# Building a nanobody against the helices of a phasin

## The starting design and how it sits

The target is a phasin protein from Insolitispirillum peregrinum. Phasins are best known for coating the storage granules of polyester that some bacteria make.

Target sequence: MSDIDLQDLSKAELIALIQRNIPFFRPTHLLEVRINTLERKATAAFDAYVCASKRSRDAAQPLQQAWAAFRSEGSPAALETATKKQLEWDTAHTEANKHYAQYTRLENAAHQLRTKLLTL

The binder is a nanobody, numbered here straight along its chain rather than by an antibody scheme.

Starting design: QVQLQESGGGLVQAGGSLRLSCAASGSTSGINFMGWYRQAPGKQRELVAHSIDEDLLFYADSVKGRFTISRDNAKNTVYLQMNSLKPEDTAVYYCNAIQRGSSGLRRMYWGQGTQVTVSS

Structure prediction before any mutation:
Amino acid sequence: MSDIDLQDLSKAELIALIQRNIPFFRPTHLLEVRINTLERKATAAFDAYVCASKRSRDAAQPLQQAWAAFRSEGSPAALETATKKQLEWDTAHTEANKHYAQYTRLENAAHQLRTKLLTL
Amino acid sequence: QVQLQESGGGLVQAGGSLRLSCAASGSTSGINFMGWYRQAPGKQRELVAHSIDEDLLFYADSVKGRFTISRDNAKNTVYLQMNSLKPEDTAVYYCNAIQRGSSGLRRMYWGQGTQVTVSS
Repeated sequence: MSDIDLQDLSKAELIALIQRNIPFFRPTHLLEVRINTLERKATAAFDAYVCASKRSRDAAQPLQQAWAAFRSEGSPAALETATKKQLEWDTAHTEANKHYAQYTRLENAAHQLRTKLLTL
Repeated sequence: QVQLQESGGGLVQAGGSLRLSCAASGSTSGINFMGWYRQAPGKQRELVAHSIDEDLLFYADSVKGRFTISRDNAKNTVYLQMNSLKPEDTAVYYCNAIQRGSSGLRRMYWGQGTQVTVSS
């Protein structure tokens, strides 16, 4: 195949070159690429959800213990400890909720596109 | 590919119990998440309970203390024991599984659903 400088081609010749390559780019290929991208992002979001959920679970017992100590002692130091543990739990819980919401959005989007693919 | 088959739904009086089962078949290696969603008429599908690796359990607030999720990994089956049923629990219950394939991608699967109707 000879080397062709694209600057030397007319508009009609460029259109013809593109049209000869259209059979390689089926509409389903573009949809499959988009679905795969959404599924990769959904996987990452779910893995982040699992990680944040484990942090939230692991924070639960220290939090319970800190509030029990505050209820027993009533000291400012016990309150400060319980407040810090509450923030740690709240942060992990909020992160988990965010990741799960993102996972759900990405999965729904991928599902809608897979349904469309089955109709083509 | 993974297929999910629910069973155990039906009609029950308020205060009664049902046990749902969901068996996974096909290429089931890498399934570490199984769970239950439900959808009442005119409402959005909601998460009821899930199990990740048997030790990370989640229950919706509306079912805590009444529902118990469990798994039989030898059979790739998840169960939902539903006690103290209320008319508000009336819905189609869907089994859900998430598989981590050899590529690292997570794939989401749904059952066809089983109807649960709780009469007053």

Everything below, structures and outcomes alike, is computed by a structural model: plausible, but not tested in the lab.

The nanobody sits against target helices. From CDR1, Phe33 packs on target Phe46. From CDR2, His50 hydrogen-bonds to target Tyr49, Ile52 packs on Val50, Leu56 lies along Lys54 and Arg57, and Asp55 forms a salt bridge with Arg57. CDR3 brings Ile98 to target Phe46 and Tyr103, and places Arg100 and Arg106 beside Asp47, Arg107 beside Glu39, and Met108 against Tyr103 and Glu107. Framework Tyr37 adds a hydrogen bond to target Tyr100.

## Across the three loops

Problem: Would H50F + L56Q + R106S leave the nanobody binding the target any differently from the starting design? His50 hydrogen-bonds to target Tyr49 and Leu56 packs on Lys54 and Arg57. Arg106 packs on Thr43 and Phe46, pairs with Asp47, and makes a backbone hydrogen bond to Thr43.

Solution: Yes, much more weakly, by prediction. The model finds no reliable pose, so no new contacts can be read. Serine is too short and uncharged to replace arginine's salt bridge, which may contribute, but the three replacements can't be separated. The starting design stays.

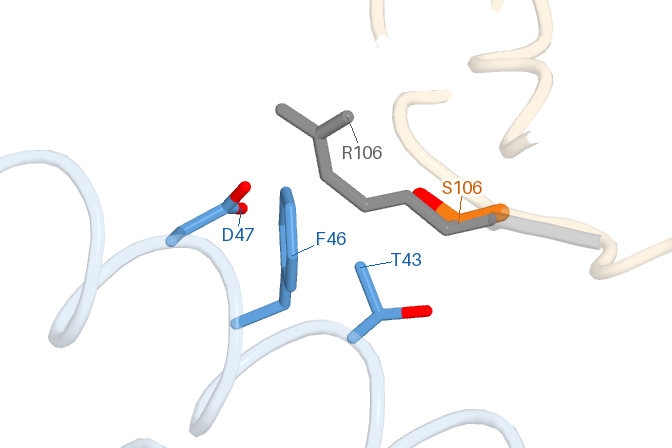
R106S, with the old side chain in gray, the new one in orange and target residues Thr43, Phe46 and Asp47 in blue. The close-ups each come from a single predicted structure, whose polar contacts are dashed; the discussion ignores those that don't recur across predictions.

Problem: Is R100F + L105A + R107L, all in CDR3, an upgrade on the starting design? Arg100 pairs with target Asp47, Leu105 packs on Arg40, and Arg107 pairs with Glu39 while sitting close to the like-charged Arg114.

Solution: No, a large predicted downgrade. Again the pose is too uncertain to interpret. The mutant removes two positive charges that face acidic target residues, a likely but unisolated cause. It is dropped.

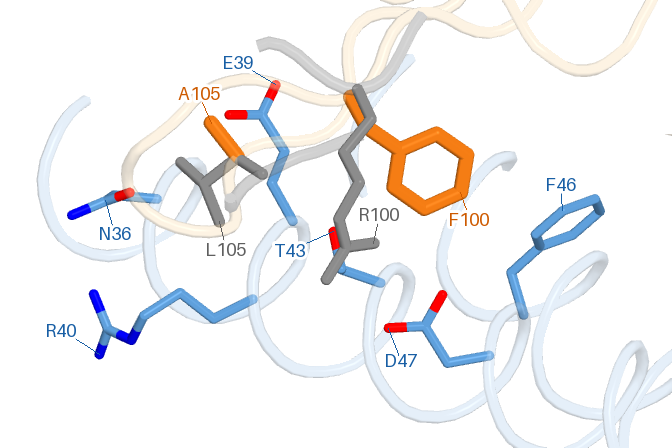
R100F and L105A, shown with target residues Asn36, Glu39, Arg40, Thr43, Phe46 and Asp47.

Problem: What does F33N + I52L + D55S do to binding? Phe33 packs on target Phe46, Ile52 on Val50, and Asp55 pairs with Arg57.

Solution: Binding is predicted to be greatly reduced, with no dependable pose. Asparagine is a poor match for a greasy phenylalanine, and serine can't supply aspartate's charge. Either could matter; the trial doesn't say which. The starting design remains the best design so far.

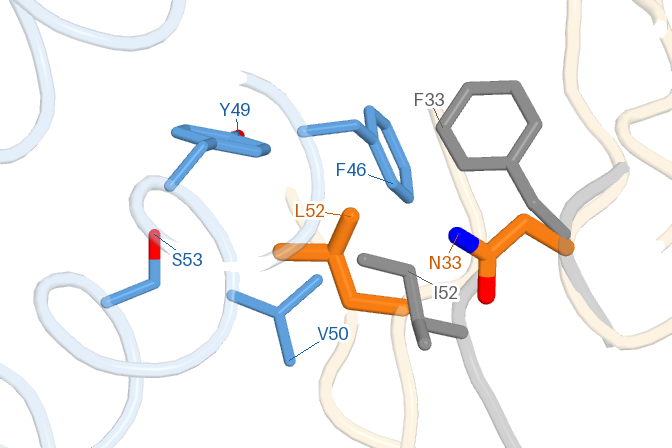
F33N and I52L, shown with target residues Phe46, Tyr49, Val50 and Ser53.

## The CDR2 edge

Problem: Would the L56Q mutant, now on its own, outcompete the starting design? Leu56 packs on target Lys54 and Arg57.

Solution: Plausibly not; it is predicted to lose, though less heavily than the triple mutant that contained it. The new pose is unclear. Glutamine's polar end probably gives up some of leucine's apolar packing. Leu56 stays.

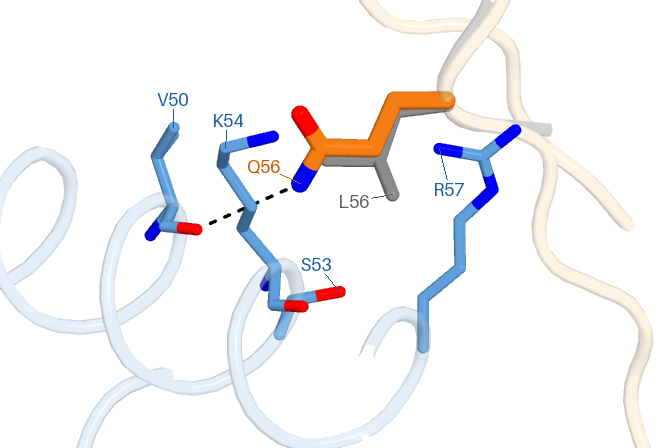
L56Q, shown with target residues Val50, Ser53, Lys54 and Arg57.

## The end of CDR3 and the CDR1 contact

Problem: Would M108R change how the nanobody binds, compared with the starting design? Met108 packs on target Tyr103 and Glu107.

Solution: Yes, more strongly, by prediction. Arg108 keeps its packing on Glu107 but loses Tyr103. A positive side chain beside an acidic one is the likely benefit. M108R is carried forward.

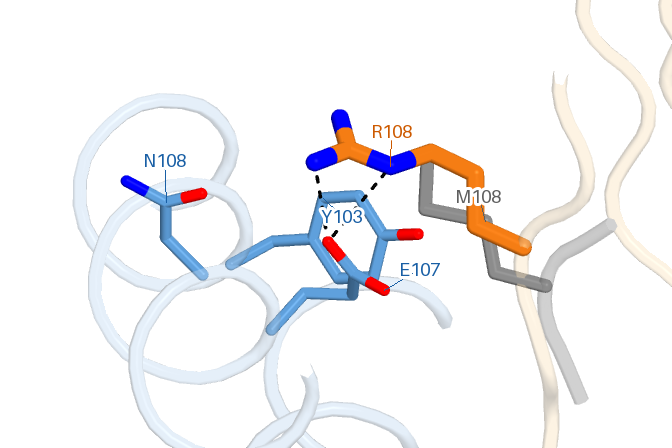
M108R, shown with target residues Tyr103, Glu107 and Asn108.

Problem: Is F33V an upgrade on the M108R design? Phe33 packs on target Phe46.

Solution: Yes, a predicted upgrade. Val33 still packs on Phe46. Elsewhere, Ile52 gains packing on target Val50, Asp55 a backbone hydrogen bond to Arg57, and Arg108 a hydrogen bond to Asn108, while Ile98 loses Tyr103. The smaller apolar side chain may let its neighbors settle better. F33V joins the best design so far.

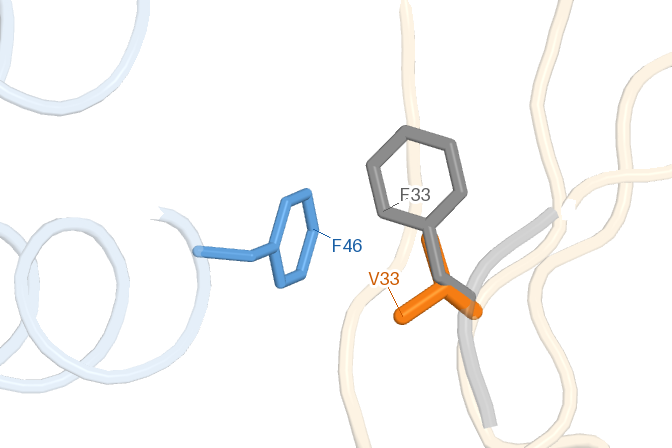
F33V, shown with target residue Phe46.

## The flanks of the interface

Problem: What is the binding consequence of E54D + F58Y + L105Y? Glu54 has no steady target contact, Phe58 only grazes target Tyr49, and Leu105 packs on Glu39 and Arg40.

Solution: Reduced binding is predicted. Asp54 still touches nothing steadily and Tyr58 still only grazes Tyr49. Tyr105 keeps Arg40 but loses Glu39, and Ile52 loses its packing on Tyr49. The lost packing may explain the drop, but no single replacement can be blamed. All three are dropped.

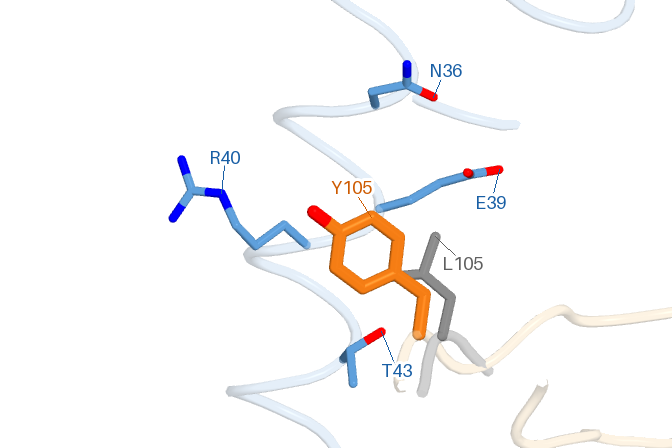
L105Y, shown with target residues Asn36, Glu39, Arg40 and Thr43.

Problem: Would the N32E mutant outcompete the best design so far? Asn32, in CDR1, has no steady target contact.

Solution: Plausibly not; it is predicted to lose by a wide margin. Glu32 makes no steady contact either. Leu56 gains packing on target Lys54 and Arg106 a hydrogen bond to the backbone of Thr43, while Ile52 loses Tyr49. These modest shifts don't explain so large a loss. Asn32 stays.

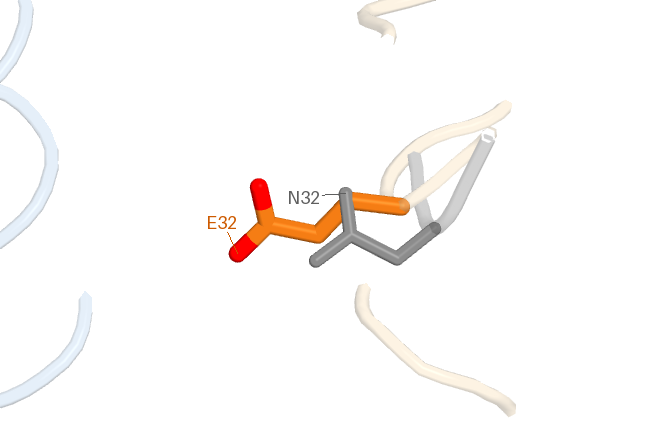
N32E, with no target residue close enough to be drawn.

## Where CDR2 and CDR3 flank the helices

Problem: Would F58Y + L105Y + R106P bind differently from the best design so far? Phe58 grazes target Tyr49, and Leu105 packs on Glu39 and Arg40. Arg106 packs on Thr43 and Phe46, pairs with Asp47, and makes a backbone hydrogen bond to Thr43.

Solution: Yes, more strongly, by prediction. Pro106 gives up the salt bridge but packs on Thr43, Phe46 and Tyr103, with a backbone hydrogen bond to Tyr103. Tyr105 packs on Glu39 and Ala42, and Tyr58 lightly touches Tyr49, His93 and Asn97. His50, Leu56 and Ile98 gain packing on Tyr100, Lys54 and Tyr103 respectively; Ile52 loses Val50, and Asp55 loses both its bonds to Arg57. Added apolar and aromatic packing probably outweighs the lost charge pairs, though credit belongs to the trio. All three are carried forward.

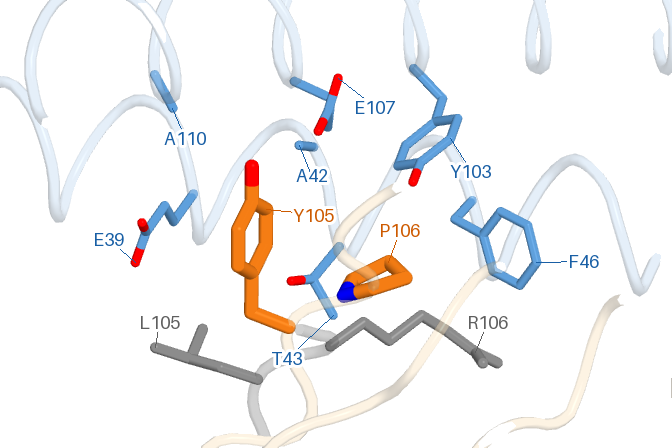
L105Y and R106P, shown with target residues Glu39, Ala42, Thr43, Phe46, Tyr103, Glu107 and Ala110.

## Residues beside the contact surface

Problem: Is S29F an upgrade? Ser29, in CDR1, has no steady target contact.

Solution: No, more of a sidegrade, by prediction. Phe29 doesn't reach the target steadily either, which fits the flat result. Ser29 stays.

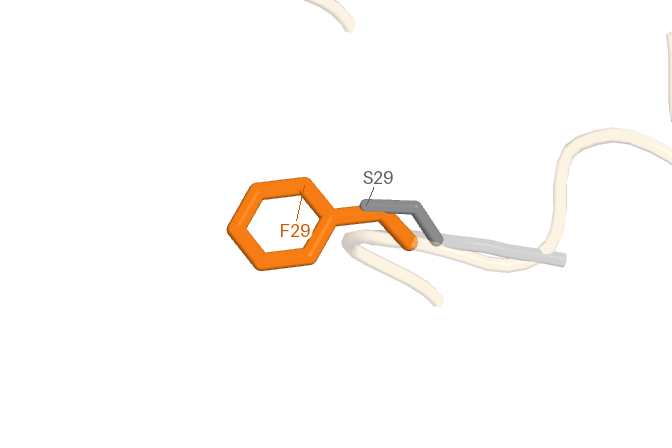
S29F, with no target residue close enough to be drawn.

Problem: What does E54D, taken alone, do to binding? Glu54 has no steady target contact.

Solution: Binding is predicted to be essentially unaltered. Asp54 makes no steady contact, though neighboring Asp55 regains its salt bridge with target Arg57. That extra pair brings no visible gain. Glu54 stays.

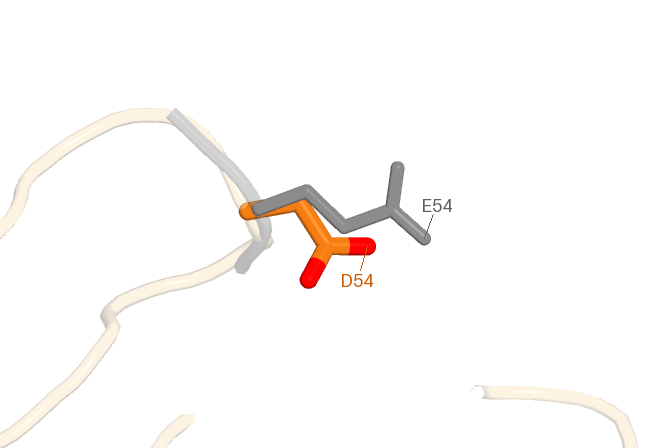
E54D, with no target residue close enough to be drawn.

## The center of the interface

Problem: Would I52L + I98A + R100N outcompete the best design so far? Ile52 packs on target Tyr49, and Ile98 on Phe46 and Tyr103. Arg100 packs on Phe46 and pairs with Asp47.

Solution: Plausibly not; a heavy loss is predicted. Leu52 keeps Tyr49, but Ala98 loses Tyr103 and Asn100 only skims Phe46 and Asp47. Tyr37 also loses its hydrogen bond to Tyr100, Leu56 its packing on Lys54, and Tyr105 its packing on Ala42. New contacts from Val33 to Tyr100, Tyr58 to Asn97 and Arg108 to Asn108 don't compensate. Lost bulk at 98 and lost charge at 100 are likely causes, not separated here. The mutant is dropped.

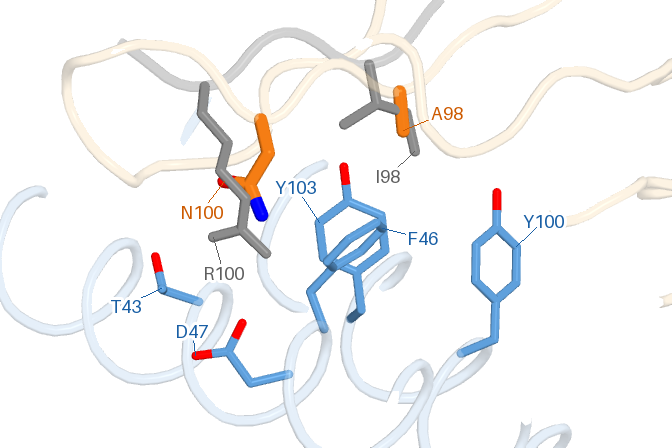
I98A and R100N, shown with target residues Thr43, Phe46, Asp47, Tyr100 and Tyr103.

Problem: Would H50F + Y105H + R108Y alter binding relative to the best design so far? His50 hydrogen-bonds to target Tyr49 and packs on Tyr49 and Tyr100; Tyr105 packs on Glu39 and Ala42. Arg108 packs on Tyr103, Thr104 and Glu107, pairs with Glu107, hydrogen-bonds to the backbone of Thr104, and makes a backbone hydrogen bond to Glu107.

Solution: Yes, far more weakly, by prediction, and the pose can't be trusted. Tyrosine can't replace arginine's charge opposite Glu107, one plausible factor among three replacements. None is kept.

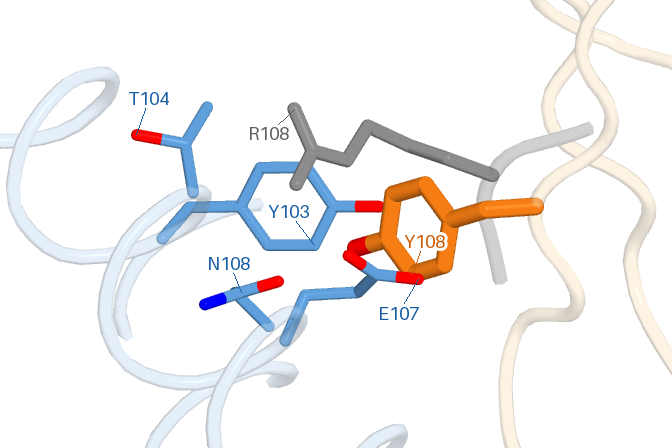
R108Y, shown with target residues Tyr103, Thr104, Glu107 and Asn108.

## The CDR3 tip against the target

Problem: Is P106G an upgrade? Pro106 packs on target Thr43, Phe46 and Tyr103, and makes a backbone hydrogen bond to Tyr103.

Solution: No, a large predicted downgrade, with no clear pose. Glycine has no side chain to pack and makes the loop more flexible, a likely reason. Pro106 stays.

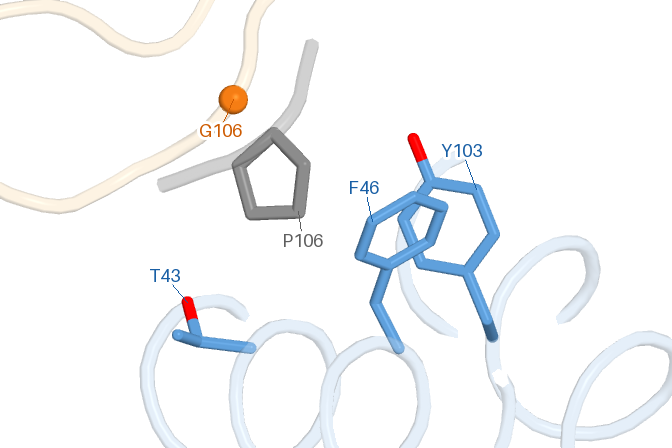
P106G, shown with target residues Thr43, Phe46 and Tyr103.

Problem: What does G101L do to binding? Gly101, in CDR3, has no steady target contact.

Solution: Reduced binding is predicted. Leu101 doesn't contact the target steadily, but Tyr105 loses Ala42, and Arg108 loses its hydrogen bonds to Thr104 and Glu107. Arg108 gains one to Tyr100, Asp55 a salt bridge with Arg57, and Tyr58 packing on His93. The added bulk may disturb the loop. Gly101 stays.

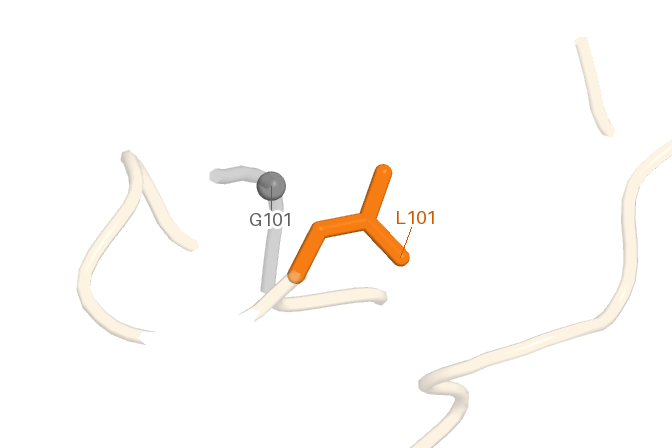
G101L, with no target residue close enough to be drawn.

Problem: Would the Y105W mutant outcompete the best design so far? Tyr105 packs on target Glu39 and Ala42.

Solution: Plausibly not; it is predicted to lose badly. Trp105 packs on Glu39 and Arg40 instead, and Arg108 loses its hydrogen bond to the backbone of Thr104, while Asp55 regains its salt bridge with Arg57. Tryptophan's larger ring system may fit poorly here. Tyr105 stays.

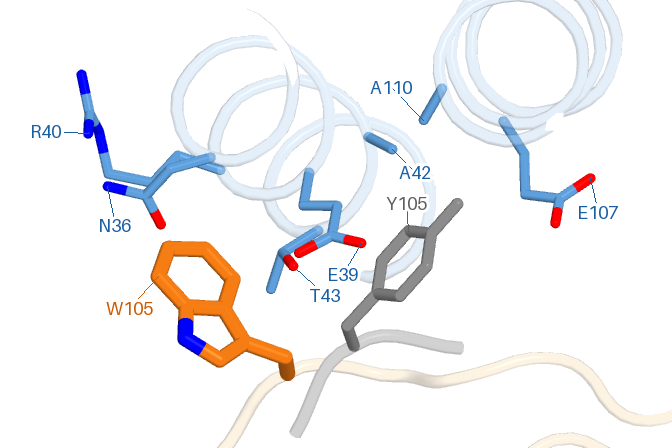
Y105W, shown with target residues Asn36, Glu39, Arg40, Ala42, Thr43, Glu107 and Ala110.

## What this target wants from a binder

The overall best design carries F33V, F58Y, L105Y, R106P and M108R, and is predicted to bind far better than the starting design.

Final design: QVQLQESGGGLVQAGGSLRLSCAASGSTSGINVMGWYRQAPGKQRELVAHSIDEDLLYYADSVKGRFTISRDNAKNTVYLQMNSLKPEDTAVYYCNAIQRGSSGYPRRYWGQGTQVTVSS

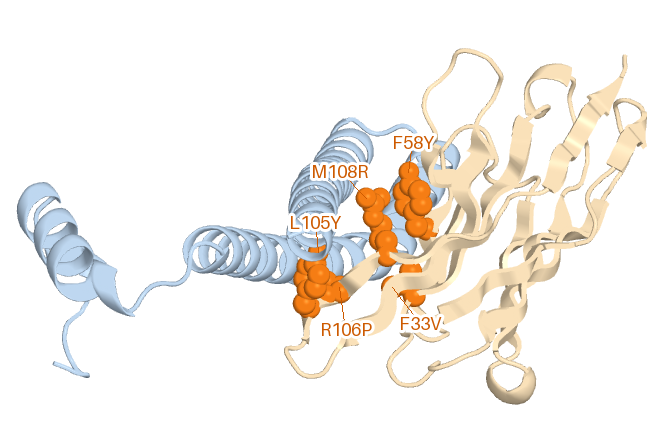
The whole final complex, target in pale blue and binder in pale orange, with side chains that differ from the start as orange spheres.

The predictions favor a CDR3 that mixes charge with packing. Position 108 suits arginine, facing target Glu107. Position 106 suits proline against Thr43, Phe46 and Tyr103; glycine there is best avoided. Position 105 works with tyrosine in the final setting, while tryptophan does not. Arg100 and Arg107, opposite Asp47 and Glu39, look worth keeping, as does a bulky apolar Ile98, though these were only tested in groups.

In CDR1, a compact apolar valine at 33 suits target Phe46. In CDR2, leucine at 56 is favored over glutamine; His50 and Ile52 seem useful, with less certainty. The Asp55 salt bridge with Arg57 is a poor guide by itself: it returns in several mutants that are no better.

Finally, residues that don't touch the target still deserve care. Glutamate at 32 and leucine at 101 are both predicted to hurt, while positions 29 and 54 tolerate the replacements tried alone.